Scientist: What is the target?

Colleague: A bacterial protein containing a SnoaL-like domain.

Scientist: Here are the sequences. The target is: MTDEQLLGIWNTYQDAWADVPVGERERLLAASVAADVVYTNPLNEGQGLGNLVKHVGGFQVQFPGAHFRTNKLLVQHGQLLAEWTMFNRDGSEFLTAHSYARFNEQGLLVHLAGFWKT

The starting 80-residue minibinder is: GVAESYPKFLVLLELVERDPSPDARRLARILRRRRRKIERLRRRGASDAEVQKAIDYAFFLFVQSIGLSGIFDEYLEVVR

Modelled complex:
């Protein structure tokens, strides 16, 4: 897949974290993330698309209307490094942080890792 | 605001501290460190906006760590 196609998959994944109906969240994640995904952050290690759907939905319960924008994105050899900003519903900045990701041979995200201070 | 969210954070911390699992113990240590930062900011006269952001960050850490766990469900029942 081209870098442009991989960037499109990342954007689809990022849109799933916004305040969208659960059915649309499921569709966005299924279109961007592998069924056997492994996802990590400083305090959690999880796997499986179904668990990721629940994780993202739980985030919206606590931060309703939060959304994300990628500031910088680099891709090489099926790997991705992103800097992104989380915004509150009112558009104010909450957090800028970083993620690593890896695509499988089908161009779906199979490893996701978020990095922020604890 | 701070008057509403800080007591809710303290409820969250109490529920996390009751869980004996290694993941909950690690999170409790992190949240206690965040409590100390929040209390320091308040003592130094930081703005309500700055204090609120520190409280929100502690909730962000919880949601990203074990947000779909039974602790989160219990928290929601307590704070409604």
């Amino acid at each position: 897949m081209t870098d442009e196609q991989l960037l499109g998959i990342w954007n689809t994944y990022q849109d799933a974290w916004a305040d969208v109906p659960v059915g649309e969240r499921e569709r966005l994640l299924a279109a961007s993330v592998a069924a056997d995904v492994v996802y990590t952050n400083p305090l959690n290690e999880g796997q499986g698309l179904g668990n990721l759907v629940k994780h993202v939905g739980g985030f919206q319960v606590q931060f309703p209307g939060a959304h994300f924008r990628t500031n910088k994105l680099l891709v090489q050899h099926g790997q991705l490094l992103a800097e992104w900003t989380m915004f509150n519903r009112d558009g104010s900045e909450f957090l800028t942080a970083h993620s690593y990701a890896r695509f499988n041979e089908q161009g779906l995200l199979v490893h996701l890792a978020g990095f922020w201070k604890t | 605001g701070v008057a509403e969210s800080y007591p809710k954070f303290l409820v969250l911390l109490e529920l996390v501290e009751r869980d004996p699992s290694p993941d909950a113990r690690r999170l409790a240590r992190i949240l206690r460190r965040r409590r100390r930062k929040i209390e320091r900011l308040r003592r130094r006269g930081a703005s309500d906006a700055e204090v609120q952001k520190a409280i929100d960050y502690a909730f962000f850490l919880f949601v990203q760590s074990i947000g779909l766990s039974g602790i989160f469900d219990e928290y929601l029942e307590v704070v409604r």

Where is the site?

Colleague: It spans an aromatic patch including target F59, F63, F94 and W116, the stretch from N41 to N44, and the tail ending at T118. The binder's helix 3 lies across it, flanked by helices 2 and 4. All structures and binding effects here are computed, not measured.

Scientist: What do the binder mutations I30L and S65K do?

Colleague: They are predicted to be damaging. In helix 3, K65 gains hydrogen bonds with target L43 and N44. But in helix 2, L30 loses target T118 and binder R33 drops a bond to it, which may outweigh the gain.

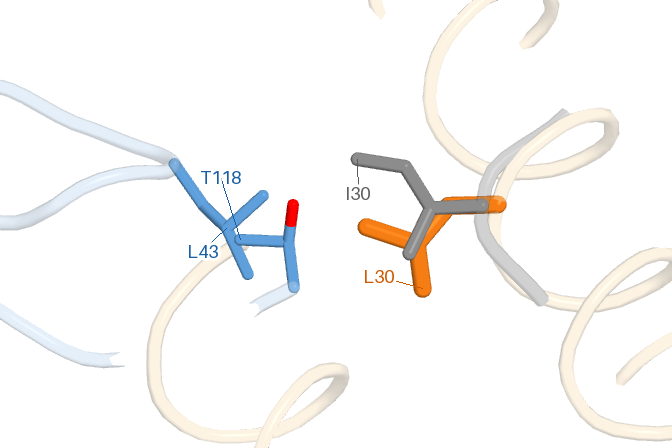
I30L near target L43 and T118, with the old side chain gray, the new one orange and target residues blue. These views use one predicted model apiece and draw its polar contacts as dashes; the text goes by what most predictions agree on, which may be fewer bonds.

Scientist: And I66S with F72H?

Colleague: That design is predicted to be advantageous and becomes the current lead. Loop residue I66 had no stable contact, whereas S66 touches target N44 and bonds with L43, backbone to backbone. Small, polar serine may let the loop settle closer. In helix 4, H72 keeps phenylalanine's contact with target V61.

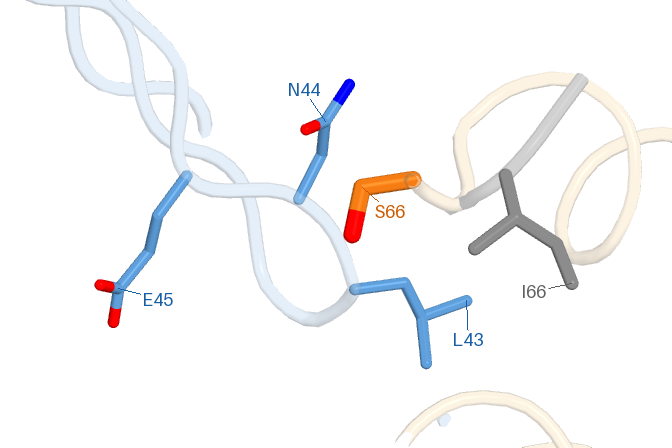
I66S near target L43, N44 and E45.

Scientist: What about F60Q and H72K?

Colleague: The pair is predicted to be severely damaging, leaving no reliable binding pose. In helix 3, F60 nestles among target F59, F63, M86, F94, L95 and W116. Polar glutamine probably suits that greasy pocket poorly, though H72K could contribute.

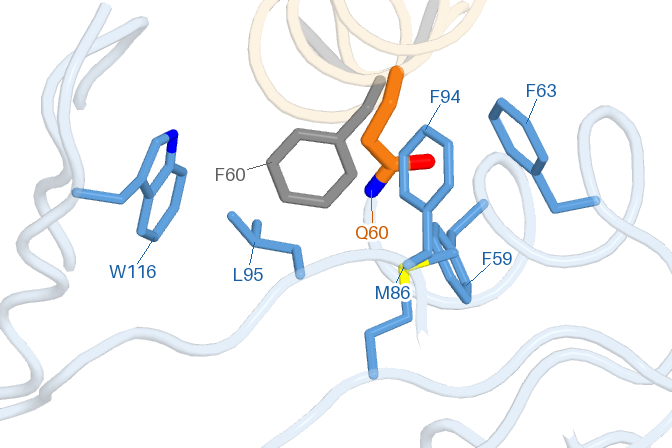
F60Q with target F59, F63, M86, F94, L95 and W116.

Scientist: Y57W with S66L?

Colleague: This is predicted to be damaging. In helix 3, W57 keeps target F94 and L95 and reaches W116, but loses tyrosine's hydrogen bond to the K117 backbone. L66 trades its backbone bond with target L43 for bonds with N44 and H55, so bulk may shift the loop.

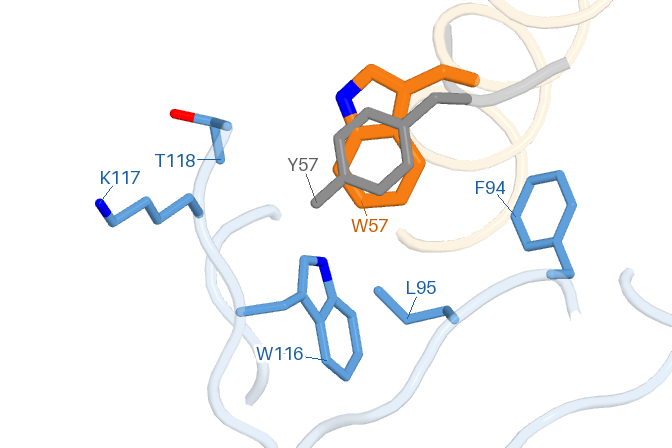
Y57W with target F94, L95, W116 and K117.

Scientist: Suppose helix 3 takes K53E and D56K.

Colleague: They are predicted to be tolerated, with no real change, so the current lead stays. Residue 53 only grazes target F94 either way. K56 still rests on F94 and adds a hydrogen bond to target N88, without evident benefit.

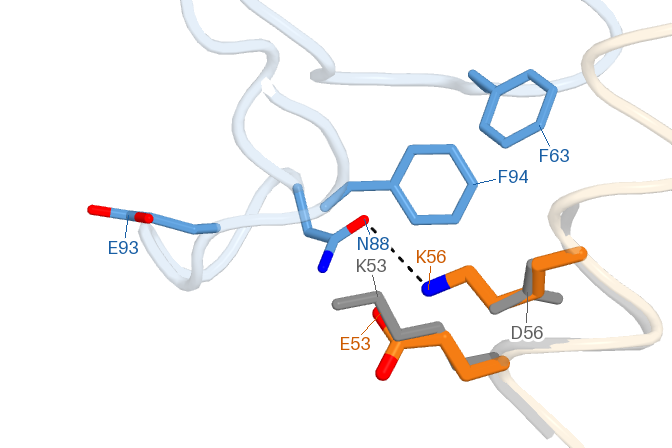
D56K and K53E near target N88, E93 and F94.

Scientist: How do R34H and S65A fare?

Colleague: They are predicted to be advantageous, and both join the current lead. In helix 2, H34 preserves arginine's bond to the target T118 backbone. A65 rests against target L43, which serine only brushed, and binder Q64 gains a backbone bond with target N44. Alanine favors helices and suits a leucine neighbor, a plausible explanation.

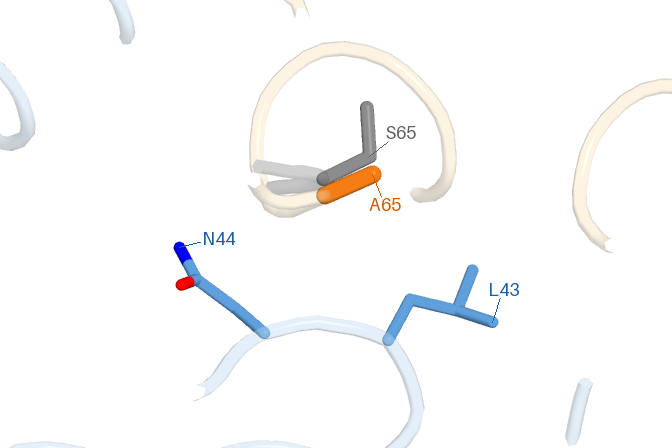
S65A beside target L43 and N44.

Scientist: V63Y and S66L?

Colleague: This combination is predicted to be damaging. In helix 3, Y63 adds bonds to the backbone of target H55 and F59 but loses valine's contact with target F63. L66 gives up the bond with target L43, and binder H72 leaves target V61. The larger residues may unseat their neighbors.

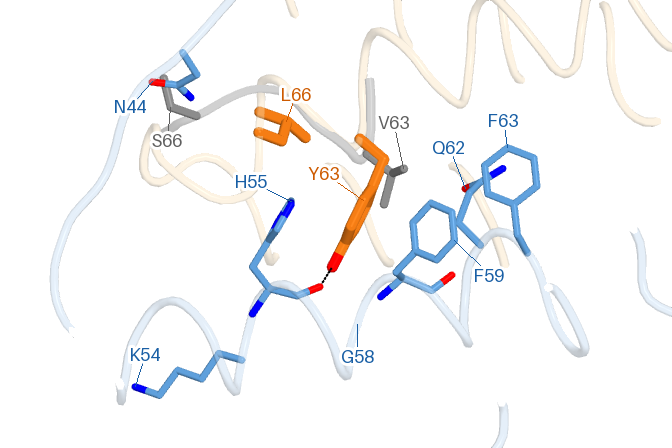
V63Y and S66L with target N44, H55, F59, Q62 and F63.

Scientist: What happens with D56R and F60I?

Colleague: They are predicted to be highly damaging, and no dependable pose emerges. Isoleucine is hydrophobic but may not fill the pocket as a flat ring does. R56, replacing aspartate beside target F94, could share the blame.

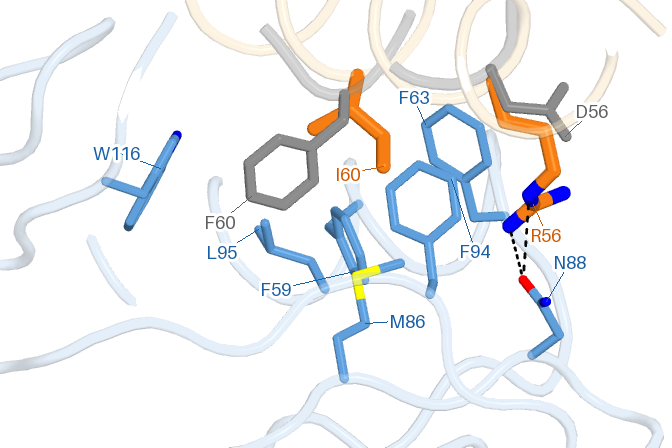
F60I and D56R with target F59, F63, F94 and W116.

Scientist: K53E with Q64H?

Colleague: That is predicted to be damaging. E53 drifts off target F94. In helix 3, Q64 bonds with target N41, N44 and H55; histidine keeps H55 and the backbone bond with N41 but loses the other bonds. Since K53E appeared in a tolerated pair, Q64H is the likelier cause.

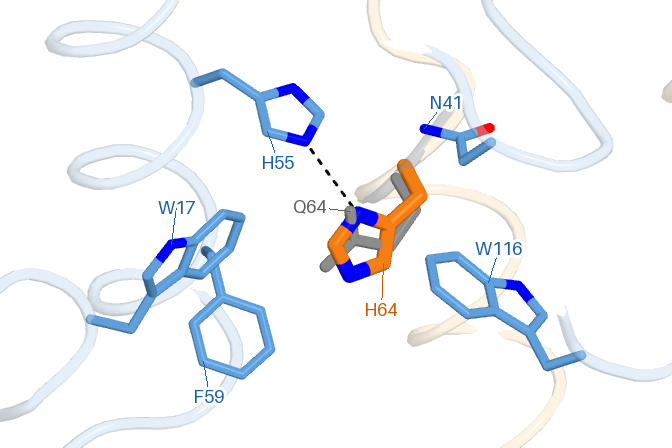
Q64H with target W17, N41, H55 and W116.

Scientist: And L61Q plus A65F?

Colleague: The two are predicted to be damaging. In helix 3, Q61 keeps leucine's contacts with target L43 and T118 and bonds to W116, while F65 reaches target N44. Yet the binder's contacts with target F63 and V61 thin out, perhaps because the ring props the helix away.

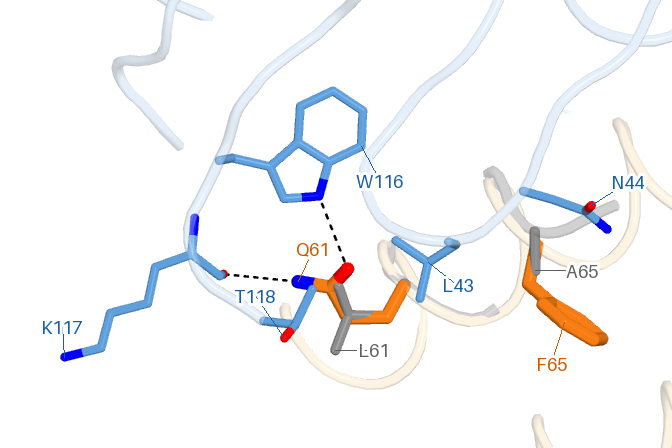
L61Q and A65F with target L43, N44, W116 and T118.

Scientist: What of D56E and Q64D?

Colleague: They are predicted to be damaging. E56 still leans on target F94. D64 bonds to the target L43 backbone but abandons N41, N44 and H55. Aspartate is shorter than glutamine and its side chain cannot donate hydrogen bonds, which may explain this.

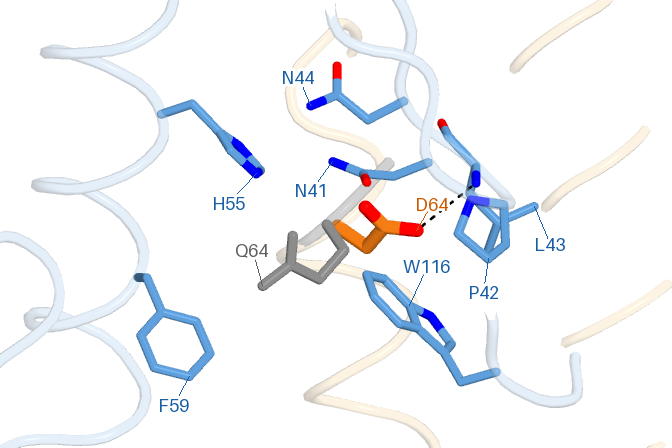
Q64D with target N41, L43, N44 and H55.

Scientist: Q64E and L76G?

Colleague: This design is predicted to be damaging. Glutamate has glutamine's length and still bonds to target H55, but loses N44 and a bond to N41, suggesting the amide matters. In helix 4, G76 forfeits leucine's contact with target V61, and binder H72 also lets go.

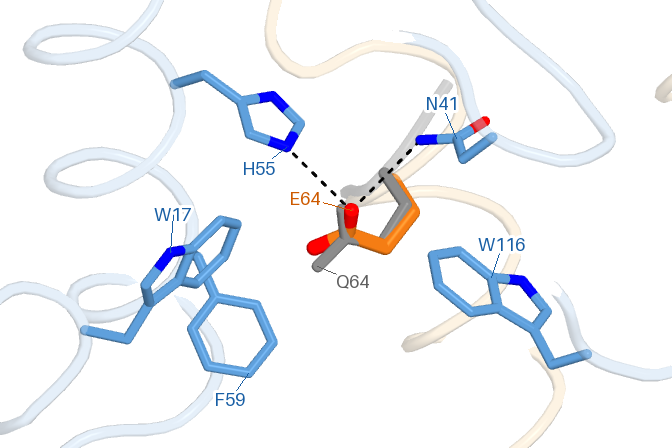
Q64E with target W17, N41, H55 and W116.

Scientist: How about V63N and A65G?

Colleague: Together they are predicted to be damaging. N63 bonds to the target G58 backbone but leaves target F59 and F63, and G65 only skims target L43. Both mutations remove nonpolar surface, and glycine may loosen the helix.

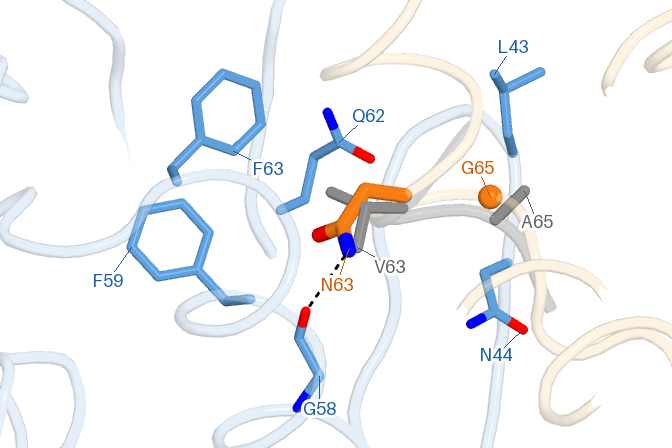
V63N and A65G with target L43, G58, F59 and F63.

Scientist: F59S with F60Y?

Colleague: The change is predicted to be damaging. Y60 keeps all of phenylalanine's pocket contacts, though burying a hydroxyl may cost something. Next door in helix 3, S59 scarcely reaches target Q62 and F63, which the old ring covered.

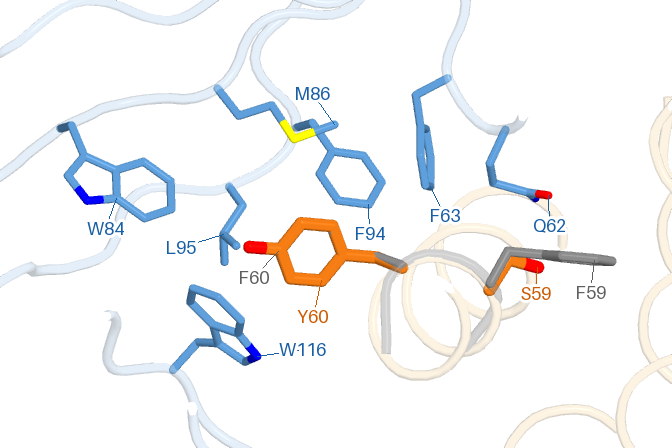
F60Y and F59S with target Q62, F63, F94 and W116.

Scientist: Y57I and F59Y?

Colleague: These are predicted to be damaging. Y59 retains its contacts and adds a bond to target Q62. I57 keeps target F94 but loses L95 and K117, and helix 4 slips off target V61. Those losses probably dominate.

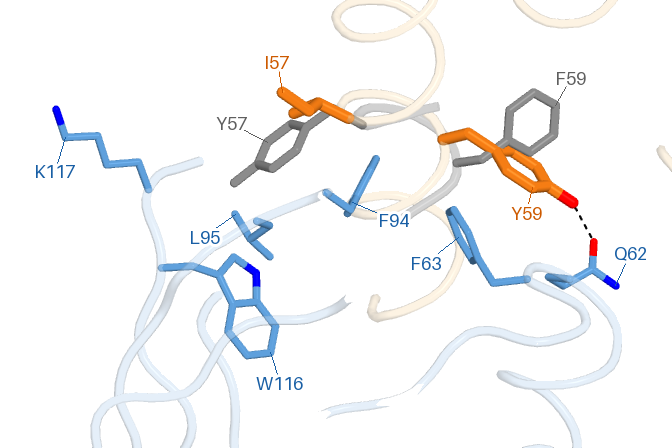
Y57I and F59Y with target Q62, F94, L95 and K117.

Scientist: K53F alongside S66L?

Colleague: That pair is predicted to be strongly damaging, with no trustworthy pose to inspect. K53 only grazed target F94, while S66 bonded with target L43. Every design containing S66L fares worse, but its share is never isolated.

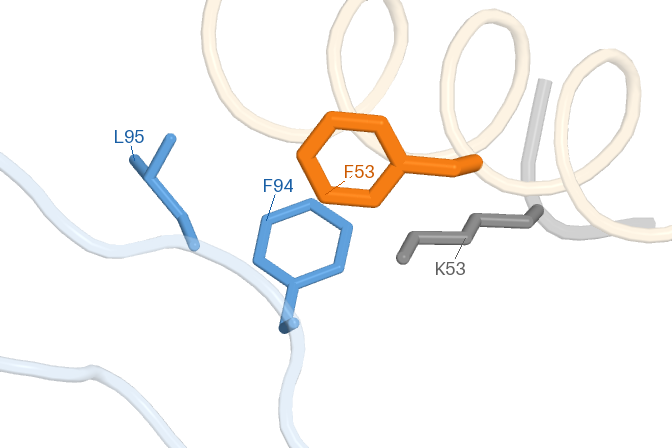
K53F near target F94 and L95.

Scientist: What do D19E and V78A do?

Colleague: They are predicted to be advantageous and enter the current lead. Neither position, 19 in a loop or 78 in helix 4, holds onto the target before or after, and binder I30 loses target L43. The contacts don't explain the gain.

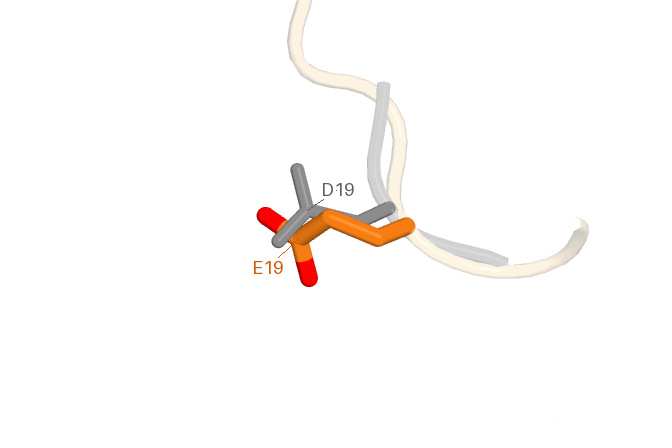
D19E, with no target residue close enough to draw.

Scientist: And Y57F with A65I?

Colleague: They are predicted to be severely damaging. F57 keeps target F94 and L95 but lacks the hydroxyl for bonding to the K117 backbone. Branched I65 reaches target N44 as well as L43, possibly crowding them, and binder Q64 loses its bond to target H55.

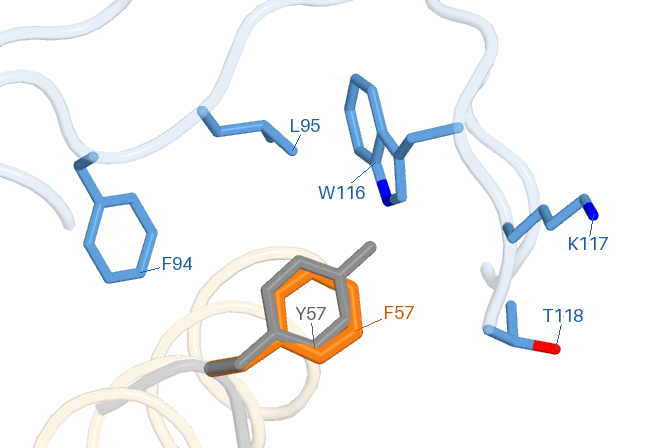
Y57F with target F94, L95 and K117.

Scientist: Which design is best overall?

Colleague: The one carrying D19E, R34H, S65A, I66S, F72H and V78A. It is predicted to be far better than the start, with a confidently modelled interface: GVAESYPKFLVLLELVEREPSPDARRLARILRRHRRKIERLRRRGASDAEVQKAIDYAFFLFVQASGLSGIHDEYLEAVR

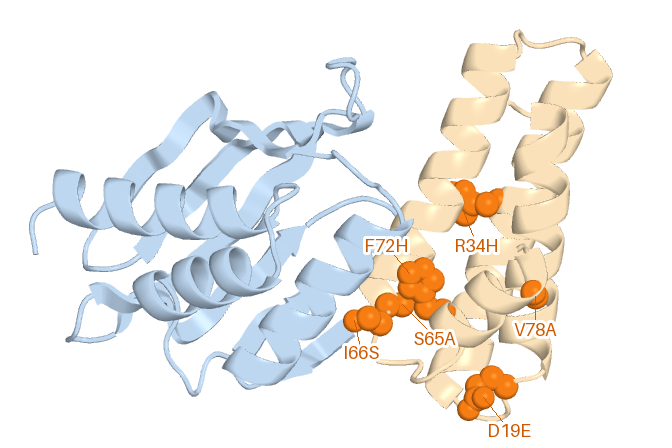
The final complex, target pale blue and binder pale orange, with side chains that differ from the start as orange spheres.

Scientist: So what does this target want?

Colleague: Mutations came in pairs, so individual roles are inferred. The predictions favor phenylalanine at binder position 60 for the aromatic pocket, tyrosine at 57 for target F94, L95 and the K117 backbone, and glutamine at 64 for target N41 and H55. They favor small residues beside target L43 and N44: alanine at 65 and serine at 66. Binder F59, L61 and V63 supply nonpolar packing, H72 and L76 cover target V61, and helix 2 holds target T118.

They disfavor bulk at 63, 65 and 66, glycine at 65 or 76, acids at 64, and losing the ring at 60 or the hydroxyl at 57. New hydrogen bonds seldom appear to repay the loss of existing contacts.